# Side-chain changes in a minibinder against a Kocuria AMIN-like domain-containing protein

Target, the AMIN-like domain-containing protein: MQKVLAWVSAAGLALGPALLAPTAAAAAPGCSTDWGTEAEYQAPSMVPHETAHPLSVRAGQDECWDRLVVELEGDFQGYVVGYVDELRGIGSGLPIPSRGDAALAISFEAQAYGELDGTDFRIFYGPHDADEVWDVSGFRAFRQVLWQGSFEGRTAMGLGVREELPFRVLVLDGPDDWTRLVVDIAHAP

Starting binder, 63 residues: MFTIPLAKLRAMTVDEIVELLAKAVPPGMYFIEGLKVKDDDGDEATLIVTIDRDGEATPELRH

Predicted complex (target, then binder):
């Protein structure tokens, strides 16, 4: 009596990795903010001043929020930060696609280029990649950091965001005479 | 970071300015503006230079 061989039970389970779940970035337990989603605004100073200049942009994660930091040199003035239907180039007005289900527009009174002491022309800051100013892969709220341009005394940036999450804006003193413009987006509604 | 004396920049042609900015500005910068130049009639104009993601510089004169 001979037992048969070669049952290729198709152990070739074609279990292709069905891993596609987008990271549903849930907030850590106990993360609660009293922030809203309405636009945040700071009016310009009424006192004449020199234009501020962005020097650097970085992003990081905290336990309960994602943080964008713009470091500025000079007298920082006004800003407008708010959710928009789409981001647009500051000079071109053309749509800029963004990742995520929401887009936060960030505009502030600083110029990334200009005259230095009336004698030189300078580029103070420019990203190496306007669509990826900072790598935010794995962030809980941020999906993309974008550069929208610098024009007529203003700079515009954008955030692709997972959804329309609560945010805050802070203006902090930096080291020396620098200023930090900070935008935090909460991980949870 | 990029710096040039204004007097030198103002003595350059539009084509020279565009070539300079295309080399000096990192790729992916969308917009740079505010350069004062003269048009063909000798009138002042503002030169606007857009630097795209490929590093292509596109000039525009506005009066």
């Amino acid at each position: 009596m001979q037992k048969v061989l070669a049952w290729v039970s198709a152990a070739g389970l074609a279990l292709g990795p069905a891993l596609l779940a987008p990271t549903a970035a849930a907030a850590a337990p106990g993360c609660s903010t009293d922030w809203g989603t309405e636009a945040e605004y700071q009016a310009p100073s009424m006192v004449p001043h020199e234009t501020a200049h962005p020097l650097s942009v970085r992003a990081g994660q905290d336990e309960c929020w994602d943080r964008l930091v713009v470091e500025l040199e000079g007298d920082f003035q006004g800003y407008v930060v708010g959710y928009v239907d789409e981001l647009r180039g500051i000079g071109s007005g053309l749509p800029i696609p963004s990742r995520g289900d929401a887009a936060l527009a960030i505009s502030f009174e600083a110029q990334a280029y200009g005259e230095l002491d009336g004698t030189d022309f300078r580029i103070f800051y420019g990203p190496h990649d306007a669509d990826e100013v900072w790598d935010v892969s794995g962030f809980r709220a941020f999906r993309q950091v974008l550069w929208q341009g610098s024009f007529e005394g203003r700079t515009a940036m954008g955030l692709g965001v997972r959804e329309e999450l609560p945010f805050r804006v802070l203006v902090l003193d930096g080291p020396d005479d620098w200023t930090r413009l900070v935008v935090d987006i909460a991980h949870a509604p | 970071m990029f710096t040039i004396p204004l007097a030198k920049l103002r003595a350059m042609t539009v084509d020279e300015i565009v070539e300079l900015l295309a080399k000096a500005v990192p790729p992916g910068m969308y917009f740079i503006e505010g350069l004062k130049v003269k048009d063909d009639d000798g009138d002042e104009a503002t030169l606007i230079v857009t630097i795209d993601r490929d590093g292509e510089a596109t000039p525009e004169l506005r009066h």

The binder's first strand paired with the target backbone at F121 and I123. Its second strand lay against target Y113, W147 and F151 and the loop around G91, while binder R53 formed a salt bridge with target D131. All structures and outcomes here were computed, and none was tested experimentally.

## Round 1: G34→I and T50→E

G34→I in strand 2 and T50→E in strand 3 together ranked better than the start and were carried forward. Isoleucine reached target F121, which glycine had not steadily touched. Position 50 made no lasting contact either way, so added hydrophobic packing is the likelier explanation, though neither change was tested alone.

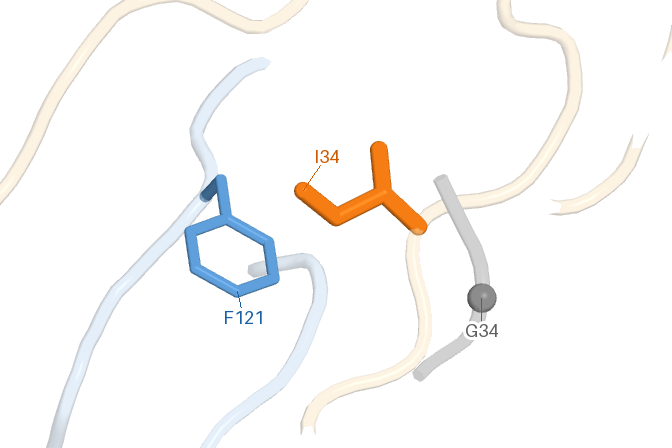
G34→I beside target F121, with the old residue gray, the new orange and the target blue. Only one of the repeated predictions is pictured each time, with dashes for its possible hydrogen bonds; the description keeps to bonds found in a majority of the models.

## Round 2: P5→I

P5→I, in strand 1, scored far below the current lead. Proline had only grazed target T119 and D120, and the variant could not be placed reliably. The contacts do not explain this; proline may have held the backbone in a useful shape.

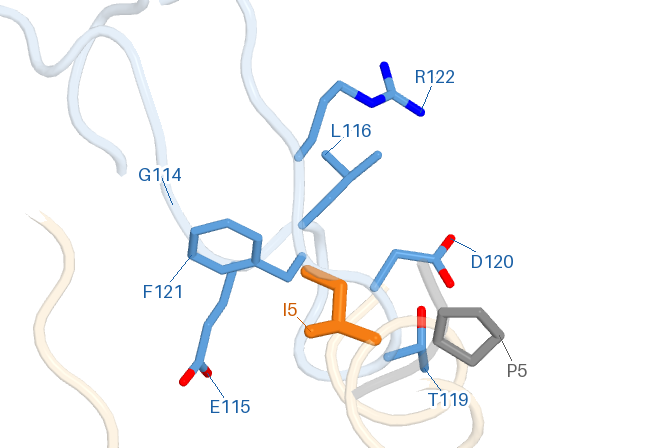
P5→I overlaid on the earlier pose, near target T119, D120 and F121.

## Round 3: F2→Q, Y30→F and R53→V

Predicted binding was greatly reduced by F2→Q, Y30→F and R53→V, which left no dependable pose. In strand 1, F2 had rested on target I123, while Y30 in strand 2 had only brushed the surface. Loop residue R53 had paired with target D131, which valine cannot do. Any of the three could have contributed.

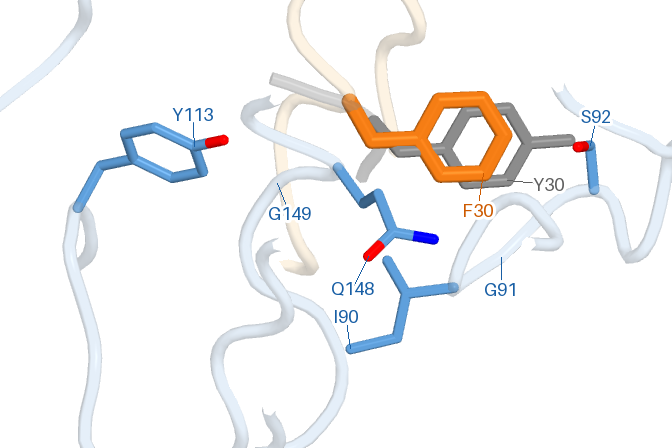
Y30→F near target I90, Y113 and Q148.

## Round 4: L6→F, T13→S and F31→W

With L6→F, T13→S and F31→W, the design ranked better and became the current lead. In helix 1, F6 kept leucine's contacts with target E115 and G118 through F121, perhaps filling that patch more fully. In strand 2, W31 still touched target F151 but lacked phenylalanine's other contacts, and loop position 13 had no steady partner. The credit cannot be divided.

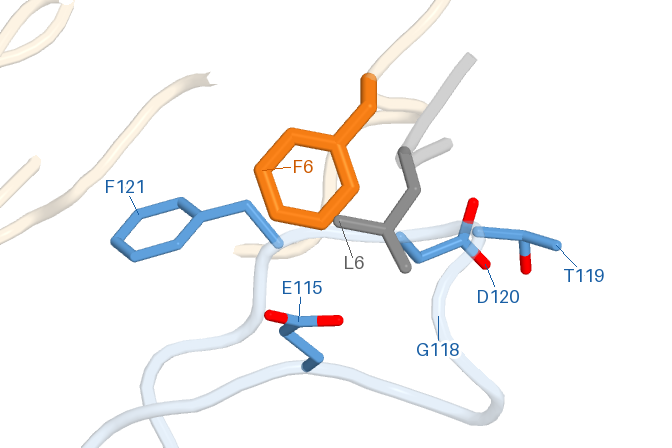
L6→F against target E115, T119 and F121.

## Round 5: F6→N, G28→D and M29→T

The combination F6→N, G28→D and M29→T was predicted to be strongly deleterious. N6 traded packing against target F121 for hydrogen bonds to the target backbone. Loop position 28 lost its backbone bond to target S150, and T29 in strand 2 no longer reached target A112 or W147. Reduced nonpolar contact plausibly contributed.

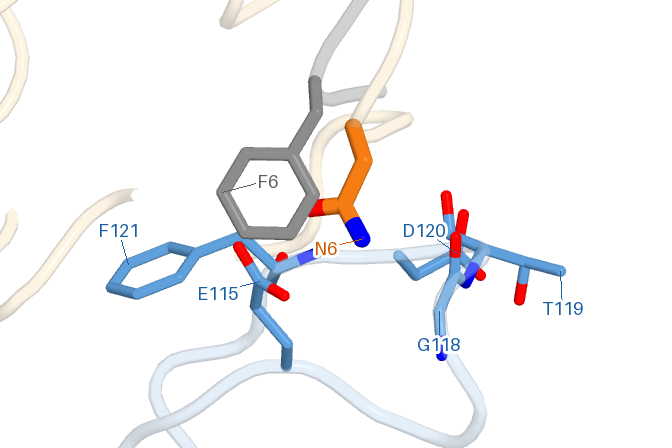
F6→N beside target G118, T119 and F121.

## Round 6: F6→E, M29→D and R53→L

F6→E, M29→D and R53→L ranked far worse, yielding no trustworthy complex. These changes put an acid where F6 had met target E115 and D120, and removed the partner of target D131. Repulsion from this acidic surface is a reasonable but unisolated cause.

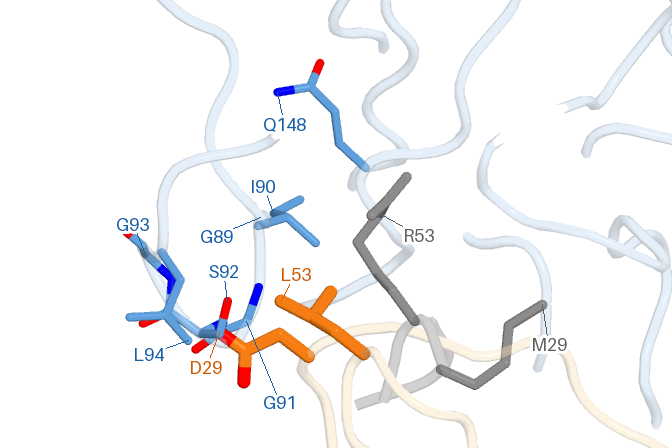
M29→D and R53→L overlaid on the earlier pose, with target G89 to L94 and Q148.

## Round 7: G28→P

On its own, G28→P sharply reduced predicted binding. Glycine had made a backbone hydrogen bond with target S150; proline instead leaned on target W147, and binder P26 and P27 lost contact with target P127 and H128. Proline's rigidity and missing amide hydrogen probably suited this loop poorly.

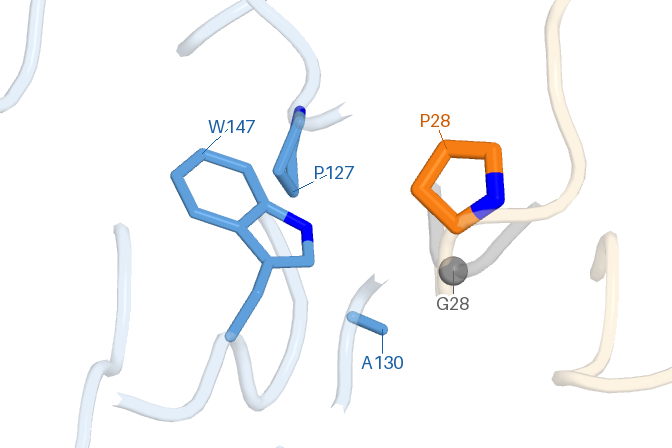
G28→P near target P127, A130 and W147.

## Round 8: V25→Y, Y30→T and R53→M

The variant carrying V25→Y, Y30→T and R53→M scored far below the current lead. The binder shifted, loop residue 25 left target F121, and T30 gave up tyrosine's packing against target I90, G91 and F151. M53 still touched target A130 and D131 but had no charge for the salt bridge.

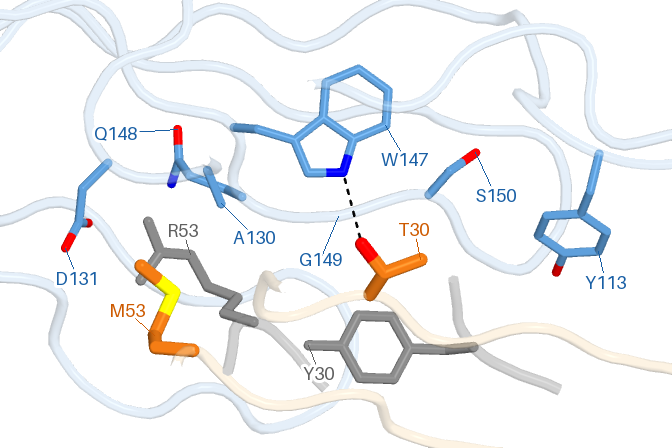
R53→M and Y30→T with target A130, D131 and W147.

## Round 9: R53→P

R53→P ranked far worse. Arginine had combined its salt bridge with hydrogen bonds to the target backbone at A130 and W147 and packing against target I96. Proline kept none of these, and the binder moved. This suggests that arginine anchored the loop, although proline may also have distorted it.

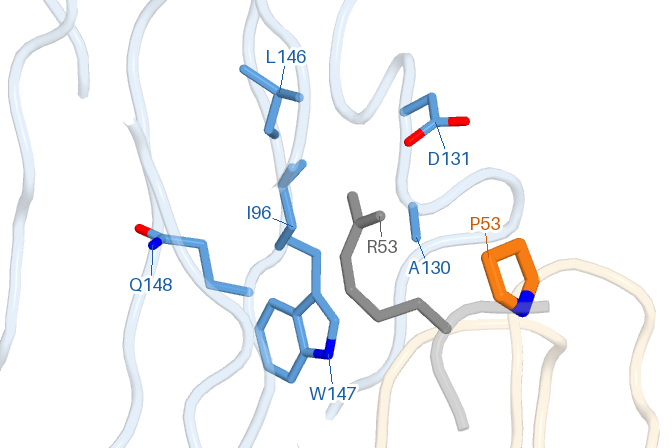
R53→P near target I96, A130 and D131.

## Round 10: M29→E

Predicted binding was improved by M29→E, which joined the current lead. Methionine had lain against target A112, Y113 and W147. Glutamate instead hydrogen-bonded to the target backbone at I90, G91 and S92 and to the S92 side chain, while its own backbone paired with target Q148 and S150. A loop offering amide and hydroxyl donors can cradle a carboxylate, which likely explains the gain.

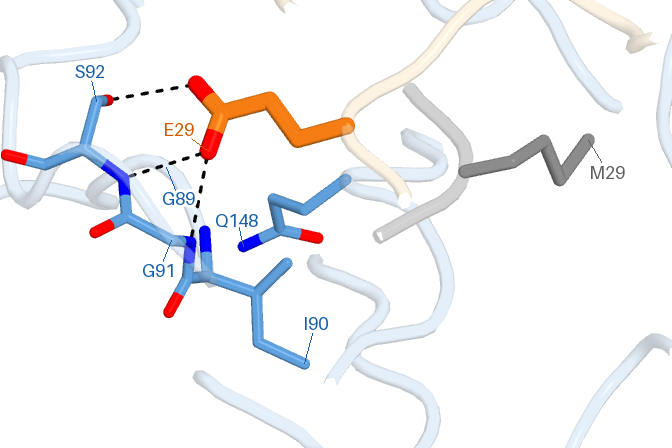
M29→E beside target G89 to S92 and Q148.

## Round 11: W31→S

W31→S was predicted to be about neutral, so W31 stayed. Serine preserved the main-chain bonds to target Y113 and S150, still touched target F151, and bonded to the backbone of target E152. The large ring therefore seemed dispensable.

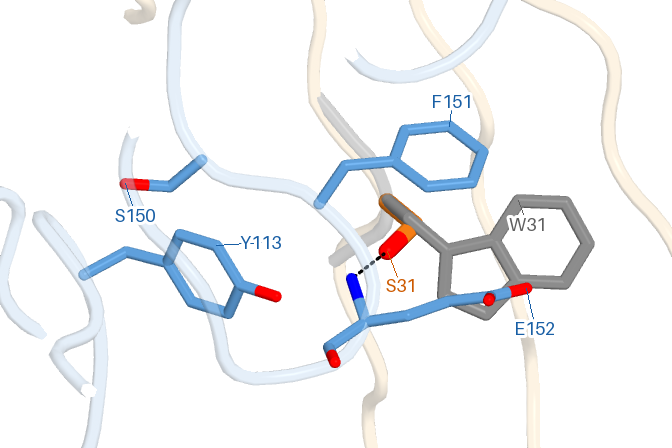
W31→S among target Y113, S150, F151 and E152.

## Round 12: E29→G

E29→G scored far below the current lead. The backbone bond to target S150 survived, but the hydrogen bonds to the target's I90 to S92 loop vanished, supporting a role for the carboxylate.

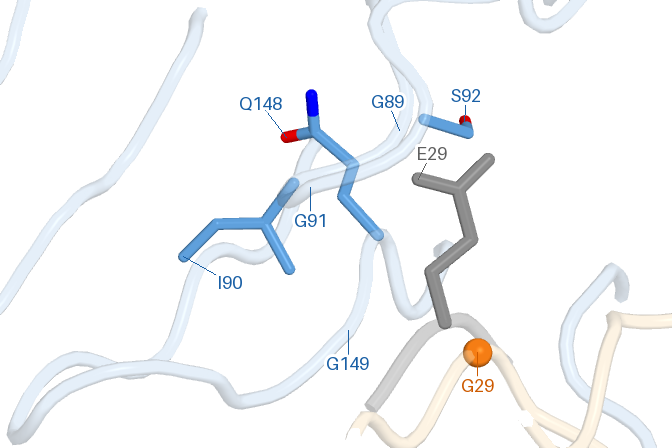
E29→G beside target G89 to S92.

## Round 13: E29→R, W31→A and E33→F

Three strand 2 changes, E29→R, W31→A and E33→F, together ranked far worse, and no reliable pose emerged. E33 had only skimmed target Y113, and position 31 had already tolerated a small residue. Suspicion thus falls on arginine, a donor where glutamate had accepted hydrogen bonds, though it was not tested alone.

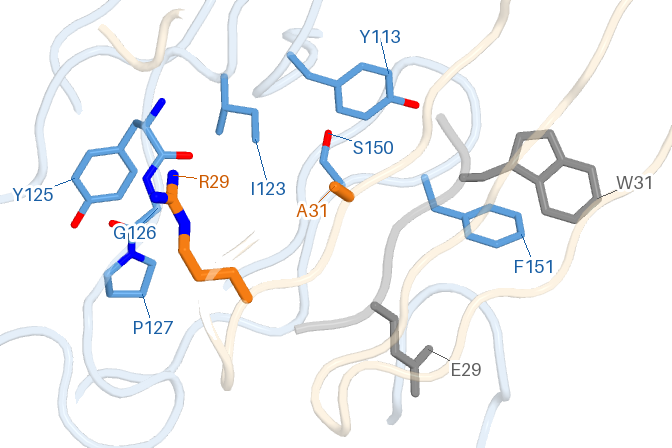
E29→R and W31→A overlaid on the earlier pose, with target Y113, Y125 and F151.

## Round 14: E29→N

E29→N greatly reduced predicted binding. Asparagine touched target Q148 and kept the backbone bond to target S150, but made no bonds to the I90 to S92 loop. Polarity alone apparently could not replace glutamate's reach and charge.

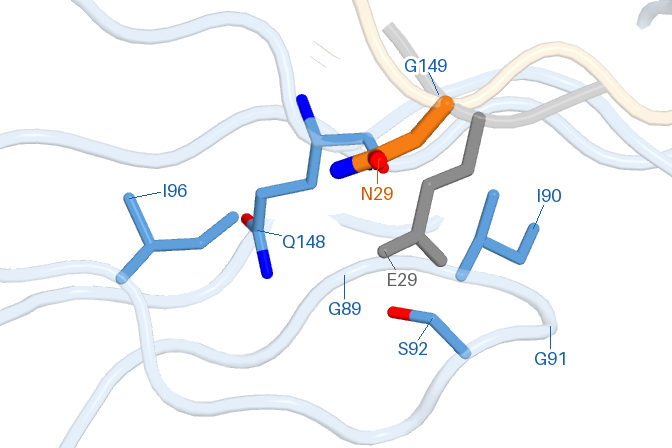
E29→N near target S92, I96 and Q148.

## Round 15: F6→W

F6→W ranked worse than the current lead. Tryptophan retained phenylalanine's contacts and added hydrogen bonds to target E115 and the D120 backbone, yet binder I34 lost target F121. The bulkier ring may have disturbed neighbouring packing.

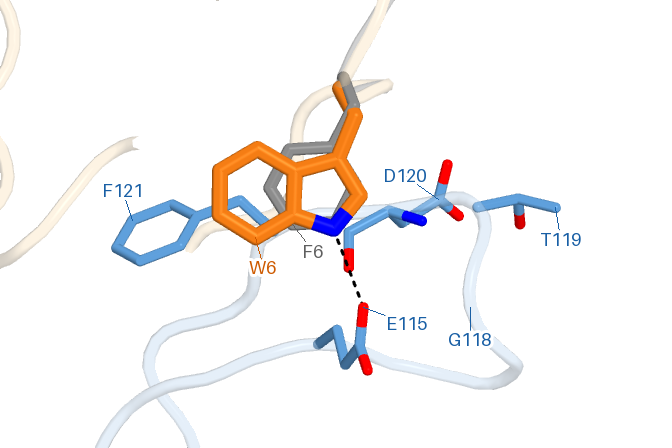
F6→W against target E115, D120 and F121.

## The final design

The best design came from round 10 and ranked far better than the start, carrying L6→F, T13→S, M29→E, F31→W, G34→I and T50→E.

Final binder: MFTIPFAKLRAMSVDEIVELLAKAVPPGEYWIEILKVKDDDGDEATLIVEIDRDGEATPELRH

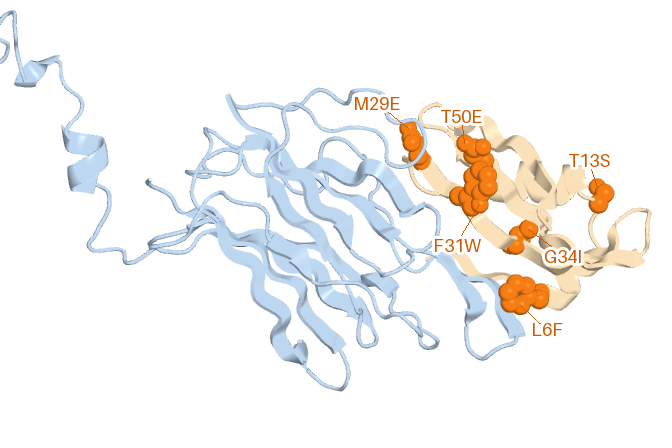
The final complex, with the target pale blue, the binder pale orange and changed side chains as orange spheres.

## What this target wants

The predictions favor a hydrophobic cluster around target F121, supplied by binder F2, I4, F6, L21, I32 and I34, alongside backbone pairing through positions 2, 4 and 6. At binder position 6, phenylalanine is preferred to tryptophan.

They also favor two charged anchors on the binder: glutamate at 29 for the target's I90 to S92 loop, and arginine at 53 for target D131. Binder position 31 appears to work mainly through its backbone and accepts tryptophan or serine.

The predictions argue against shortening E29, putting proline at 28 or 53, and swapping P5 for isoleucine. Polar residues at 2 or 6 also fared badly, though only in combination with other changes.